# Changing a nanobody against a nuclear transport factor 2-like protein

The target is a nuclear transport factor 2-like protein from Comatulida, or possibly one domain of it.

Target sequence: MTAANPDPSQLLAQQFTGYFYEKFQSNREQLAPLFEETSTMTFEGACFKGREQIMAKLMSLPMNMQRILSTADCQALDNTFFIVFIVGQVKSDDDHPHGFAETFLLKNVNGQISIMNSFFRLILHNV

Starting nanobody, numbered sequentially rather than by an antibody scheme: EVQLVESGGGLVQAGGSLGLSCSASGLKSLLLEMGWYRQAPGKQREFVARIFIFGQTAYADTVKGRFTISRDNAKNTVYLQMNSLKPEDTAVYYCSSIDLDDDEYWGQGTLVTVSS

Folding the sequences together gives this model.
Amino acid sequence: MTAANPDPSQLLAQQFTGYFYEKFQSNREQLAPLFEETSTMTFEGACFKGREQIMAKLMSLPMNMQRILSTADCQALDNTFFIVFIVGQVKSDDDHPHGFAETFLLKNVNGQISIMNSFFRLILHNV
Amino acid sequence: EVQLVESGGGLVQAGGSLGLSCSASGLKSLLLEMGWYRQAPGKQREFVARIFIFGQTAYADTVKGRFTISRDNAKNTVYLQMNSLKPEDTAVYYCSSIDLDDDEYWGQGTLVTVSS
């Protein structure tokens, strides 16, 4: 089906995911300002709280880990909070891409976007 | 009311540099995209550069490598650094923006004249 003009919240999701995944691949430490001291990330079931813990986890992941396909959906709760849901494929040191799902709760304060919450799961053997 | 105000236009010799800025005020929602278009006399308005809220950029082929767009989200301001200017860059330069509600805004334009 040919898409018409995407709604503005969907465009925000595409811009955010493009930015997040590009920086994750090329300059991962620049993601740090997106997280606040109150931010939380659940990564494969493990919980990381605050910028320091979250960034330590992200920096521990393989340097060549990249998203190669993704689709994002977004729901704007209001002008401040946005939920982004992503499904796609991720590849790292092996040749087999794996499915993943990722969710972000974004917060906008005067044009400054931060991640309040995130969840990441690989889609493997019924994980 | 949302207003975009450009500044920095003027006369410059070919090969020179000029910086434009555009400040947005009266915002109703998040500005997703800010950008620059230009219109030379007798020609259609053409795209120059745009920058998305997370810093991704796009440039017209005619300005790649010479122009750099940037934005300061805290100030809701977009900049266009124009280097290696050519007489063909002479135009009125317009600031534009699209917000989260898909509303489009335009500034009144600032004239850039590049003399040979």

Every structure and every effect on binding described here comes from computational prediction, not from measurement.

Step 1. Q: What does L32K, in the binder's CDR1, do to the starting design?
A: It is predicted to destabilize the complex. Binder L32 rests against L11 and L12 on a target helix, whereas the lysine variant cannot be placed on the target with confidence. A charged amine is probably a poor partner for these leucines, which offer nothing to replace the water it would shed. The starting design remains the running best.

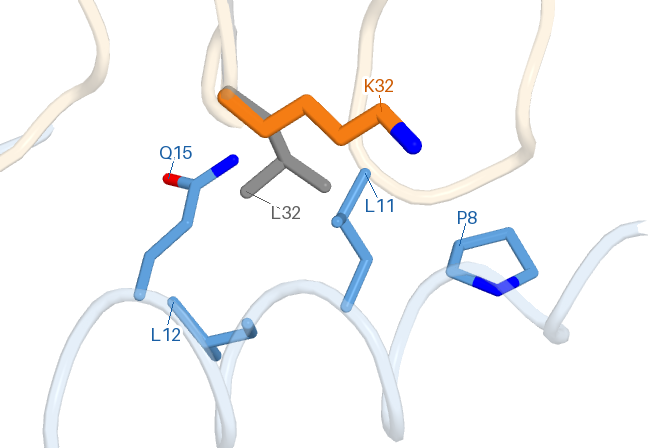
L32K laid onto the earlier design's pose, with the old side chain in gray, the new one in orange, and target P8, L11, L12 and Q15 in blue. Only one of the repeated predictions is pictured each time, with dashes for its possible hydrogen bonds; a bond that most other predictions lack is treated as absent in the text.

Step 2. Q: How does L30K, also in CDR1, compare with the running best?
A: This change is predicted to diminish binding and is not kept. Binder L30 lies against target N108 and G111, where a strand runs into a loop, and with lysine no reliable binding geometry emerges. Although the patch is partly polar, it may suit a compact nonpolar group better than a long, charged one.

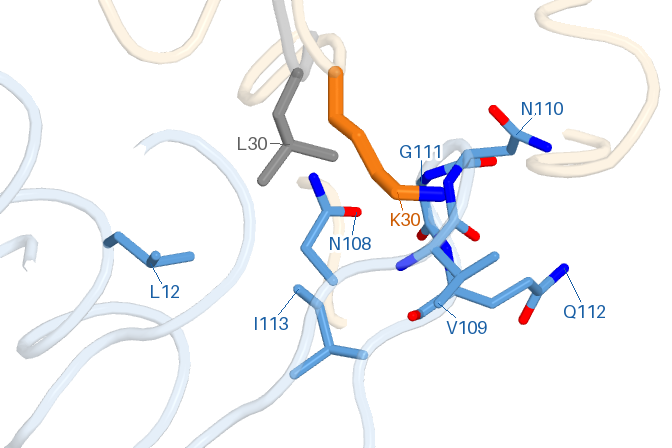
L30K superimposed on the earlier pose, beside target L12 and the stretch from N108 to I113.

Step 3. Q: D99N removes a negative charge from CDR3. What follows?
A: Predicted binding is essentially unchanged. Neither aspartate nor asparagine keeps a consistent contact with the target, which may be why the charge matters little. Binder framework residue N73 picks up packing against target G111, without evident benefit. The running best keeps D99.

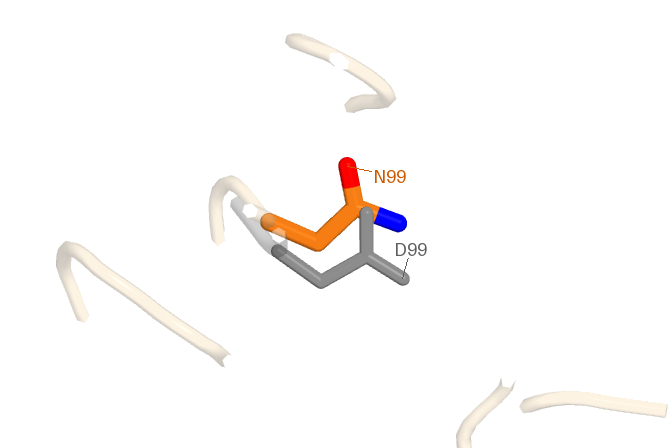
D99N on the binder, with no target residue near enough to draw.

Step 4. Q: What is the effect of F54V in CDR2?
A: Valine is predicted to destabilize the complex. The ring of binder F54 touches target L12, Q15, F16 and Y19 on the helix, as well as I113 on a strand. The variant has no dependable placement, plausibly because a short, branched side chain cannot span this largely hydrophobic surface. F54 stays.

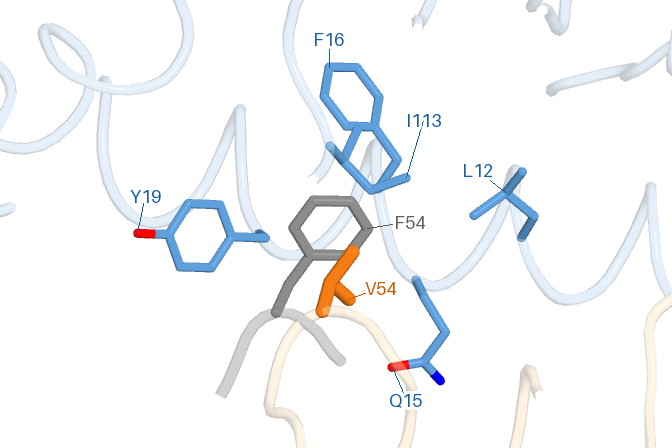
F54V among target L12, Q15, F16, Y19 and I113.

Step 5. Q: I53L swaps a CDR2 side chain for its isomer. How does the design respond?
A: The swap is predicted to boost binding. Binder I53 only grazes target L12, Q15, G111 and I113, while L53 packs against I113 and forms a hydrogen bond from its own backbone to Q15. Moving the branch point one carbon away from the main chain may let the loop settle closer to the helix. I53L enters the running best.

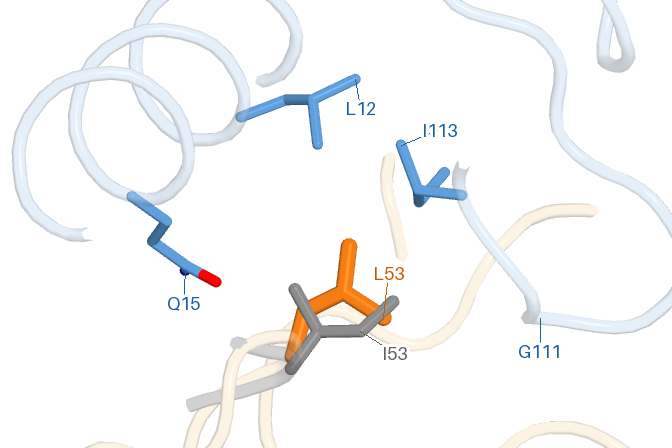
I53L with target L12, Q15, G111 and I113.

Step 6. Q: What happens with I98Y in CDR3?
A: Tyrosine is predicted to stabilize the complex, and it is carried forward. Binder I98 has no persistent contact with the target, but Y98 reaches target N5 in the N-terminal loop and L11 on the helix. Binder L32 also recovers the packing against target L11 seen in the starting design. The longer, flat side chain seems to cover a surface that isoleucine cannot reach.

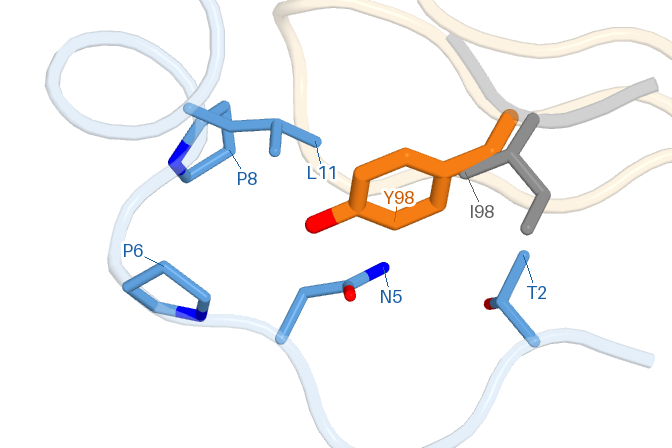
I98Y alongside target T2, N5, P6, P8 and L11.

Step 7. Q: How does S96V, at the base of CDR3, fare?
A: It is predicted to diminish binding sharply. Binder S96 makes no lasting contact with the target, and the variant cannot be positioned reliably, so contacts do not explain the result. One possibility is that a small polar residue here supports the shape of the loop. The running best retains serine.

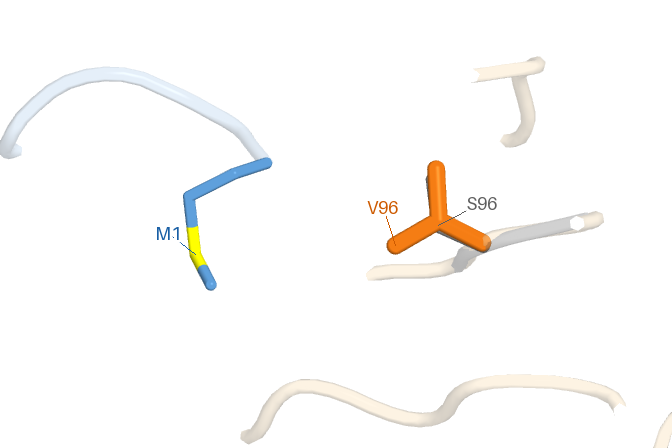
S96V overlaid on the earlier pose, with target M1.

Step 8. Q: E33D shortens an acidic CDR1 side chain by one carbon. What is the result?
A: The change is predicted to destabilize the complex severely and is dropped. Binder E33 has no stable partner on the target, yet with aspartate the arrangement of the complex becomes uncertain. No lost contact of E33 accounts for this. Since the charge is the same, side-chain length or backbone preference may matter next to binder L32.

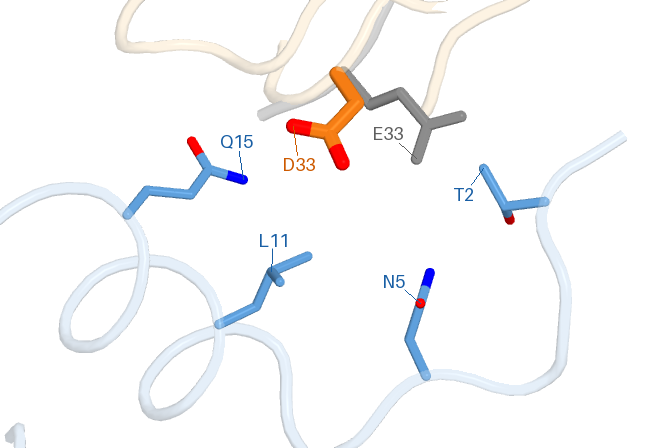
E33D placed on the earlier pose, with target T2, N5, L11 and Q15.

Step 9. Q: What does Q56Y do in CDR2?
A: It is predicted to diminish binding. Binder Q56 hydrogen-bonds to the backbone of target Q15, whereas Y56 bonds to the backbone of G18 and Y19, farther along the helix. Meanwhile, the backbone of binder L32 loses the hydrogen bond it makes to target Q15 in the running best. The new bonds apparently do not make up for a looser hold on that glutamine, and Q56 is retained.

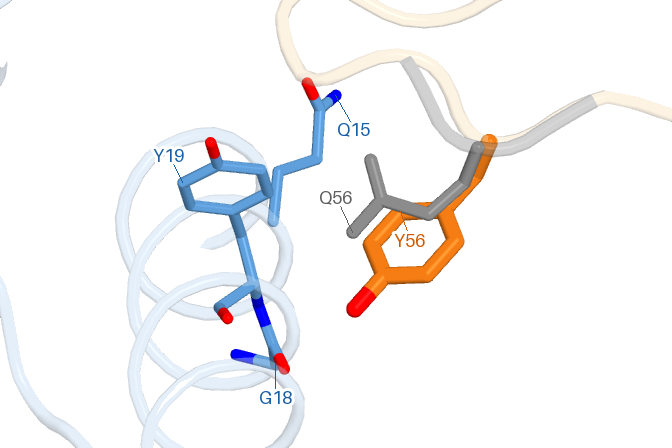
Q56Y next to target Q15, G18 and Y19.

Step 10. Q: L32M exchanges one nonpolar CDR1 residue for another. How does it compare?
A: Methionine is predicted to destabilize the complex greatly. In the running best, binder L32 nestles against target P8, L11 and L12 while its backbone bonds to Q15, and the variant yields no trustworthy placement. Taken with L32K, this suggests that being nonpolar is not enough and that leucine's branched shape fits better than a long, flexible chain. L32 stays.

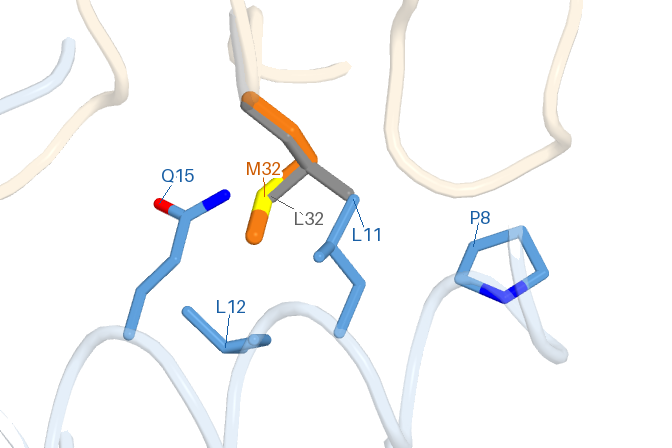
L32M superimposed on the earlier pose, near target P8, L11, L12 and Q15.

Step 11. Q: What comes of S96P, at the start of CDR3?
A: Proline is predicted to diminish binding substantially and is not adopted. Binder S96 has no regular target contact to lose, and the variant's position on the target is unresolved. Proline and valine both remove the hydroxyl and restrict the backbone, so an effect on the nanobody's own conformation would fit both results, though the contacts cannot confirm it.

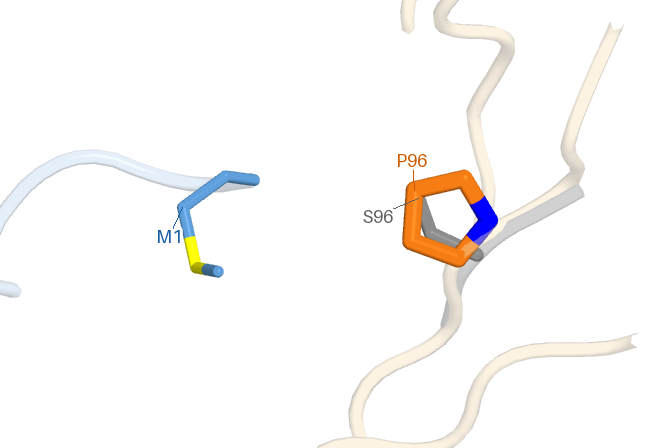
S96P laid onto the earlier pose, with target M1.

Step 12. Q: How does the design respond to S29L in CDR1?
A: This change is predicted to destabilize the complex markedly. Binder S29 merely brushes N79 in a target loop, and with leucine no convincing binding geometry is found. So faint a contact hardly explains the size of the effect. The larger side chain might crowd the target or displace neighbouring binder L30. The running best keeps S29.

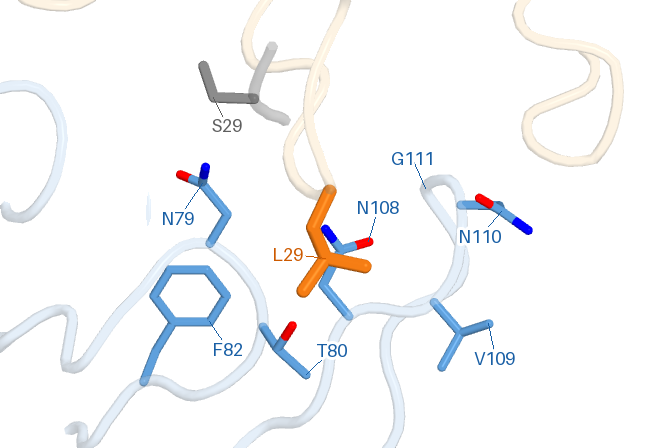
S29L overlaid on the earlier pose, with target residues including N79, F82, N108 and G111.

Step 13. Q: Y98H puts a different aromatic ring in CDR3. What is its effect?
A: Histidine is predicted to diminish binding. Binder Y98 leans on target N5 and L11, while H98 maintains contact with neither. The smaller, more polar ring probably falls short of this surface, much as the original isoleucine does. Tyrosine remains in the running best.

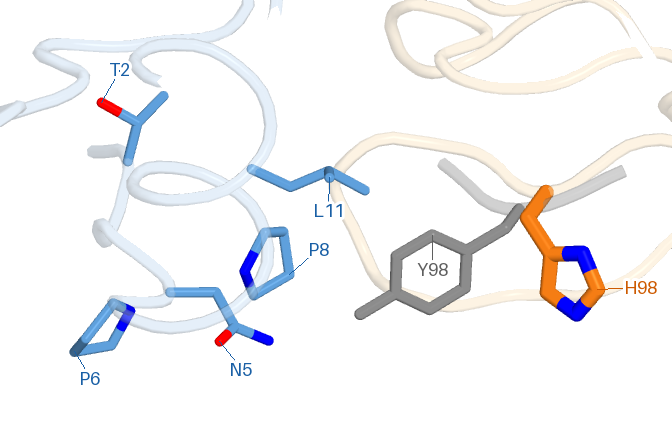
Y98H with target T2, N5, P6, P8 and L11.

Step 14. Q: What does L100F do in CDR3?
A: It is predicted to stabilize the complex. Binder L100 touches target P8 and F82, and F100 keeps these while adding S9 and L12 on the helix and the strand residues C74 and A76. The broad ring appears to fill the space between helix and sheet more completely. Elsewhere, binder L30 trades target N108 for F82, and the backbone of binder A74 gains a hydrogen bond to target Q112. L100F joins the running best.

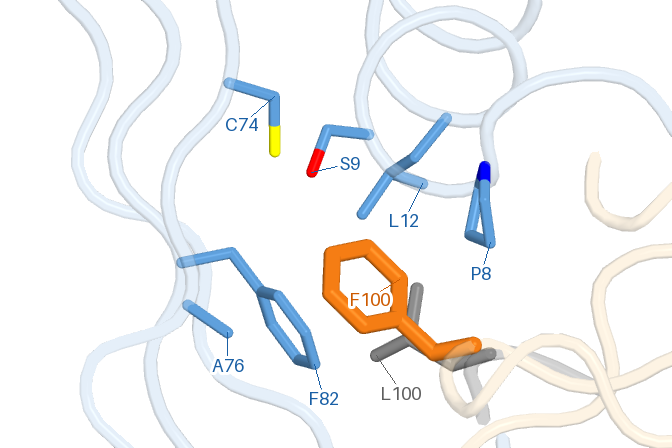
L100F among target P8, S9, L12, C74, A76 and F82.

Step 15. Q: D102G removes a side chain from CDR3. How does the design fare?
A: Glycine is predicted to boost binding and is carried forward. Binder D102 packs against target P8, which G102 only skims, and the backbone hydrogen bond from binder A74 to target Q112 disappears. These losses do not explain the gain. Glycine may let the loop relax, or it may spare the cost of holding a carboxylate against a nonpolar proline.

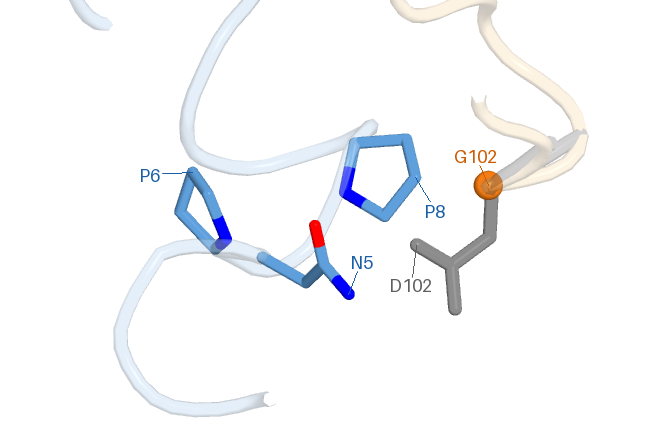
D102G beside target N5, P6 and P8.

Step 16. Q: With G102 in place, what is the effect of F100L?
A: The return to leucine is predicted to destabilize the complex. Binder L100 holds on to target P8 and F82 but gives up S9, L12, C74 and A76. Binder L30 also leaves target L12 and F82 and goes back to N108. This largely mirrors step 14, suggesting that the ring both fills its own site and helps seat CDR1. F100 is kept.

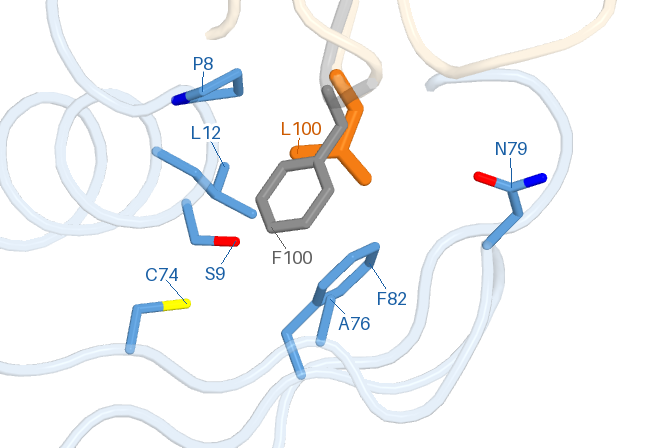
F100L with target P8, S9, L12, C74, A76, N79 and F82.

Step 17. Q: How does Y98P, in CDR3, compare with the running best?
A: It is predicted to diminish binding drastically. By now binder Y98 lies against target N5, P8 and L11 and hydrogen-bonds to the backbone of P6. The proline variant cannot be confidently located on the target. Proline lacks both the reach and the hydroxyl of tyrosine, and it may also distort the loop that carries binder F100. Y98 stays.

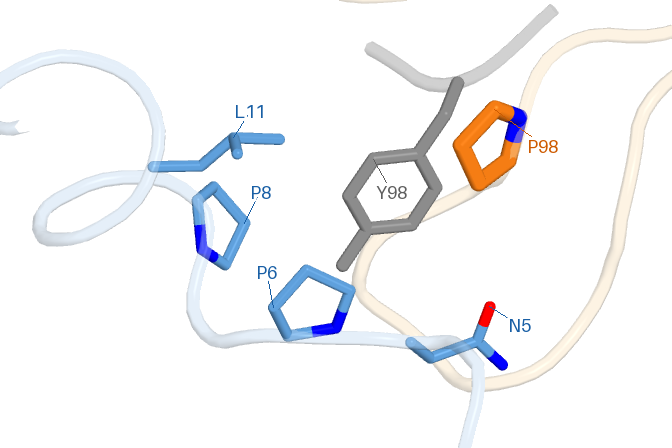
Y98P placed on the earlier pose, near target N5, P6, P8 and L11.

Step 18. Q: K28R exchanges one basic CDR1 residue for another. What follows?
A: The exchange is predicted to leave binding about the same. Both residues hydrogen-bond to target N79 through their backbone, which probably makes the choice between them unimportant. Binder L30 loses its packing against target L12 at no apparent cost. The running best keeps K28.

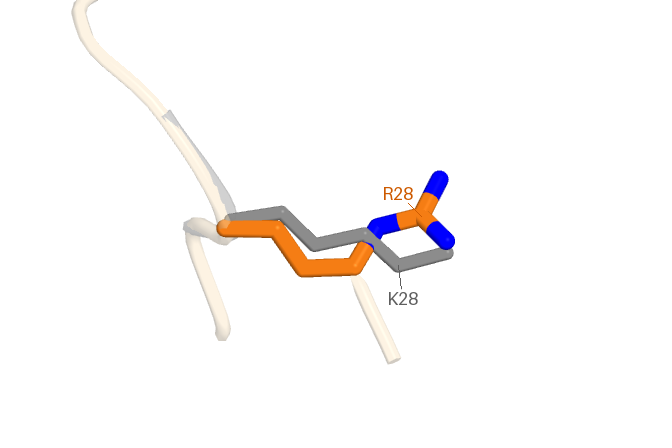
K28R on the binder, with no target residue close enough to be shown.

The best design overall carries I53L/I98Y/L100F/D102G. Together these changes are predicted to stabilize the complex greatly relative to the start, and the interface is modelled with confidence.

Final sequence: EVQLVESGGGLVQAGGSLGLSCSASGLKSLLLEMGWYRQAPGKQREFVARIFLFGQTAYADTVKGRFTISRDNAKNTVYLQMNSLKPEDTAVYYCSSYDFDGDEYWGQGTLVTVSS

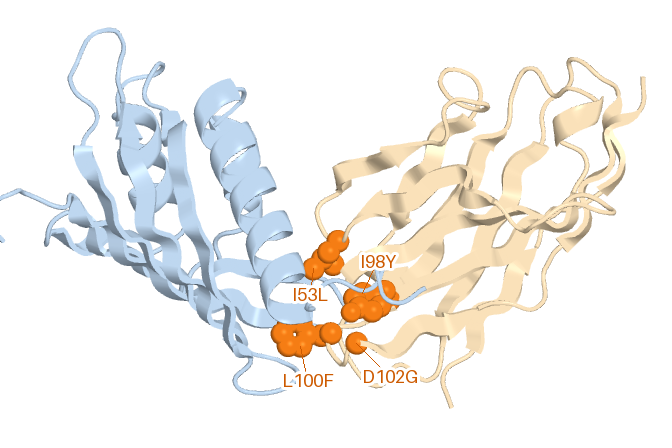
The whole final complex, with the target in pale blue, the binder in pale orange, and the side chains that differ from the start as orange spheres.

For this target, the predictions favor a binder that covers the helical surface from P8 to Y19 and the adjoining strands with well-fitted nonpolar and aromatic side chains. Large rings are preferred at binder F54, against target Q15, F16, Y19 and I113; at Y98, against target N5, P8 and L11; and at F100, between the helix and target C74, A76 and F82. Leucine is the favored residue of those tried at binder positions 30, 32 and 53. Target Q15 is the polar focus, hydrogen-bonding with the backbones of binder L32 and L53 and, through its own backbone, with binder Q56. At the edge, glycine is preferred to aspartate at binder position 102, while K28R and D99N make little difference.

The predictions disfavor lysine at binder positions 30 and 32, methionine at 32, tyrosine at 56, and smaller replacements for the rings at 54, 98 and 100. They also favor keeping binder S29, E33 and S96, where every change tried carries a large predicted cost even though these residues make little or no contact with the target.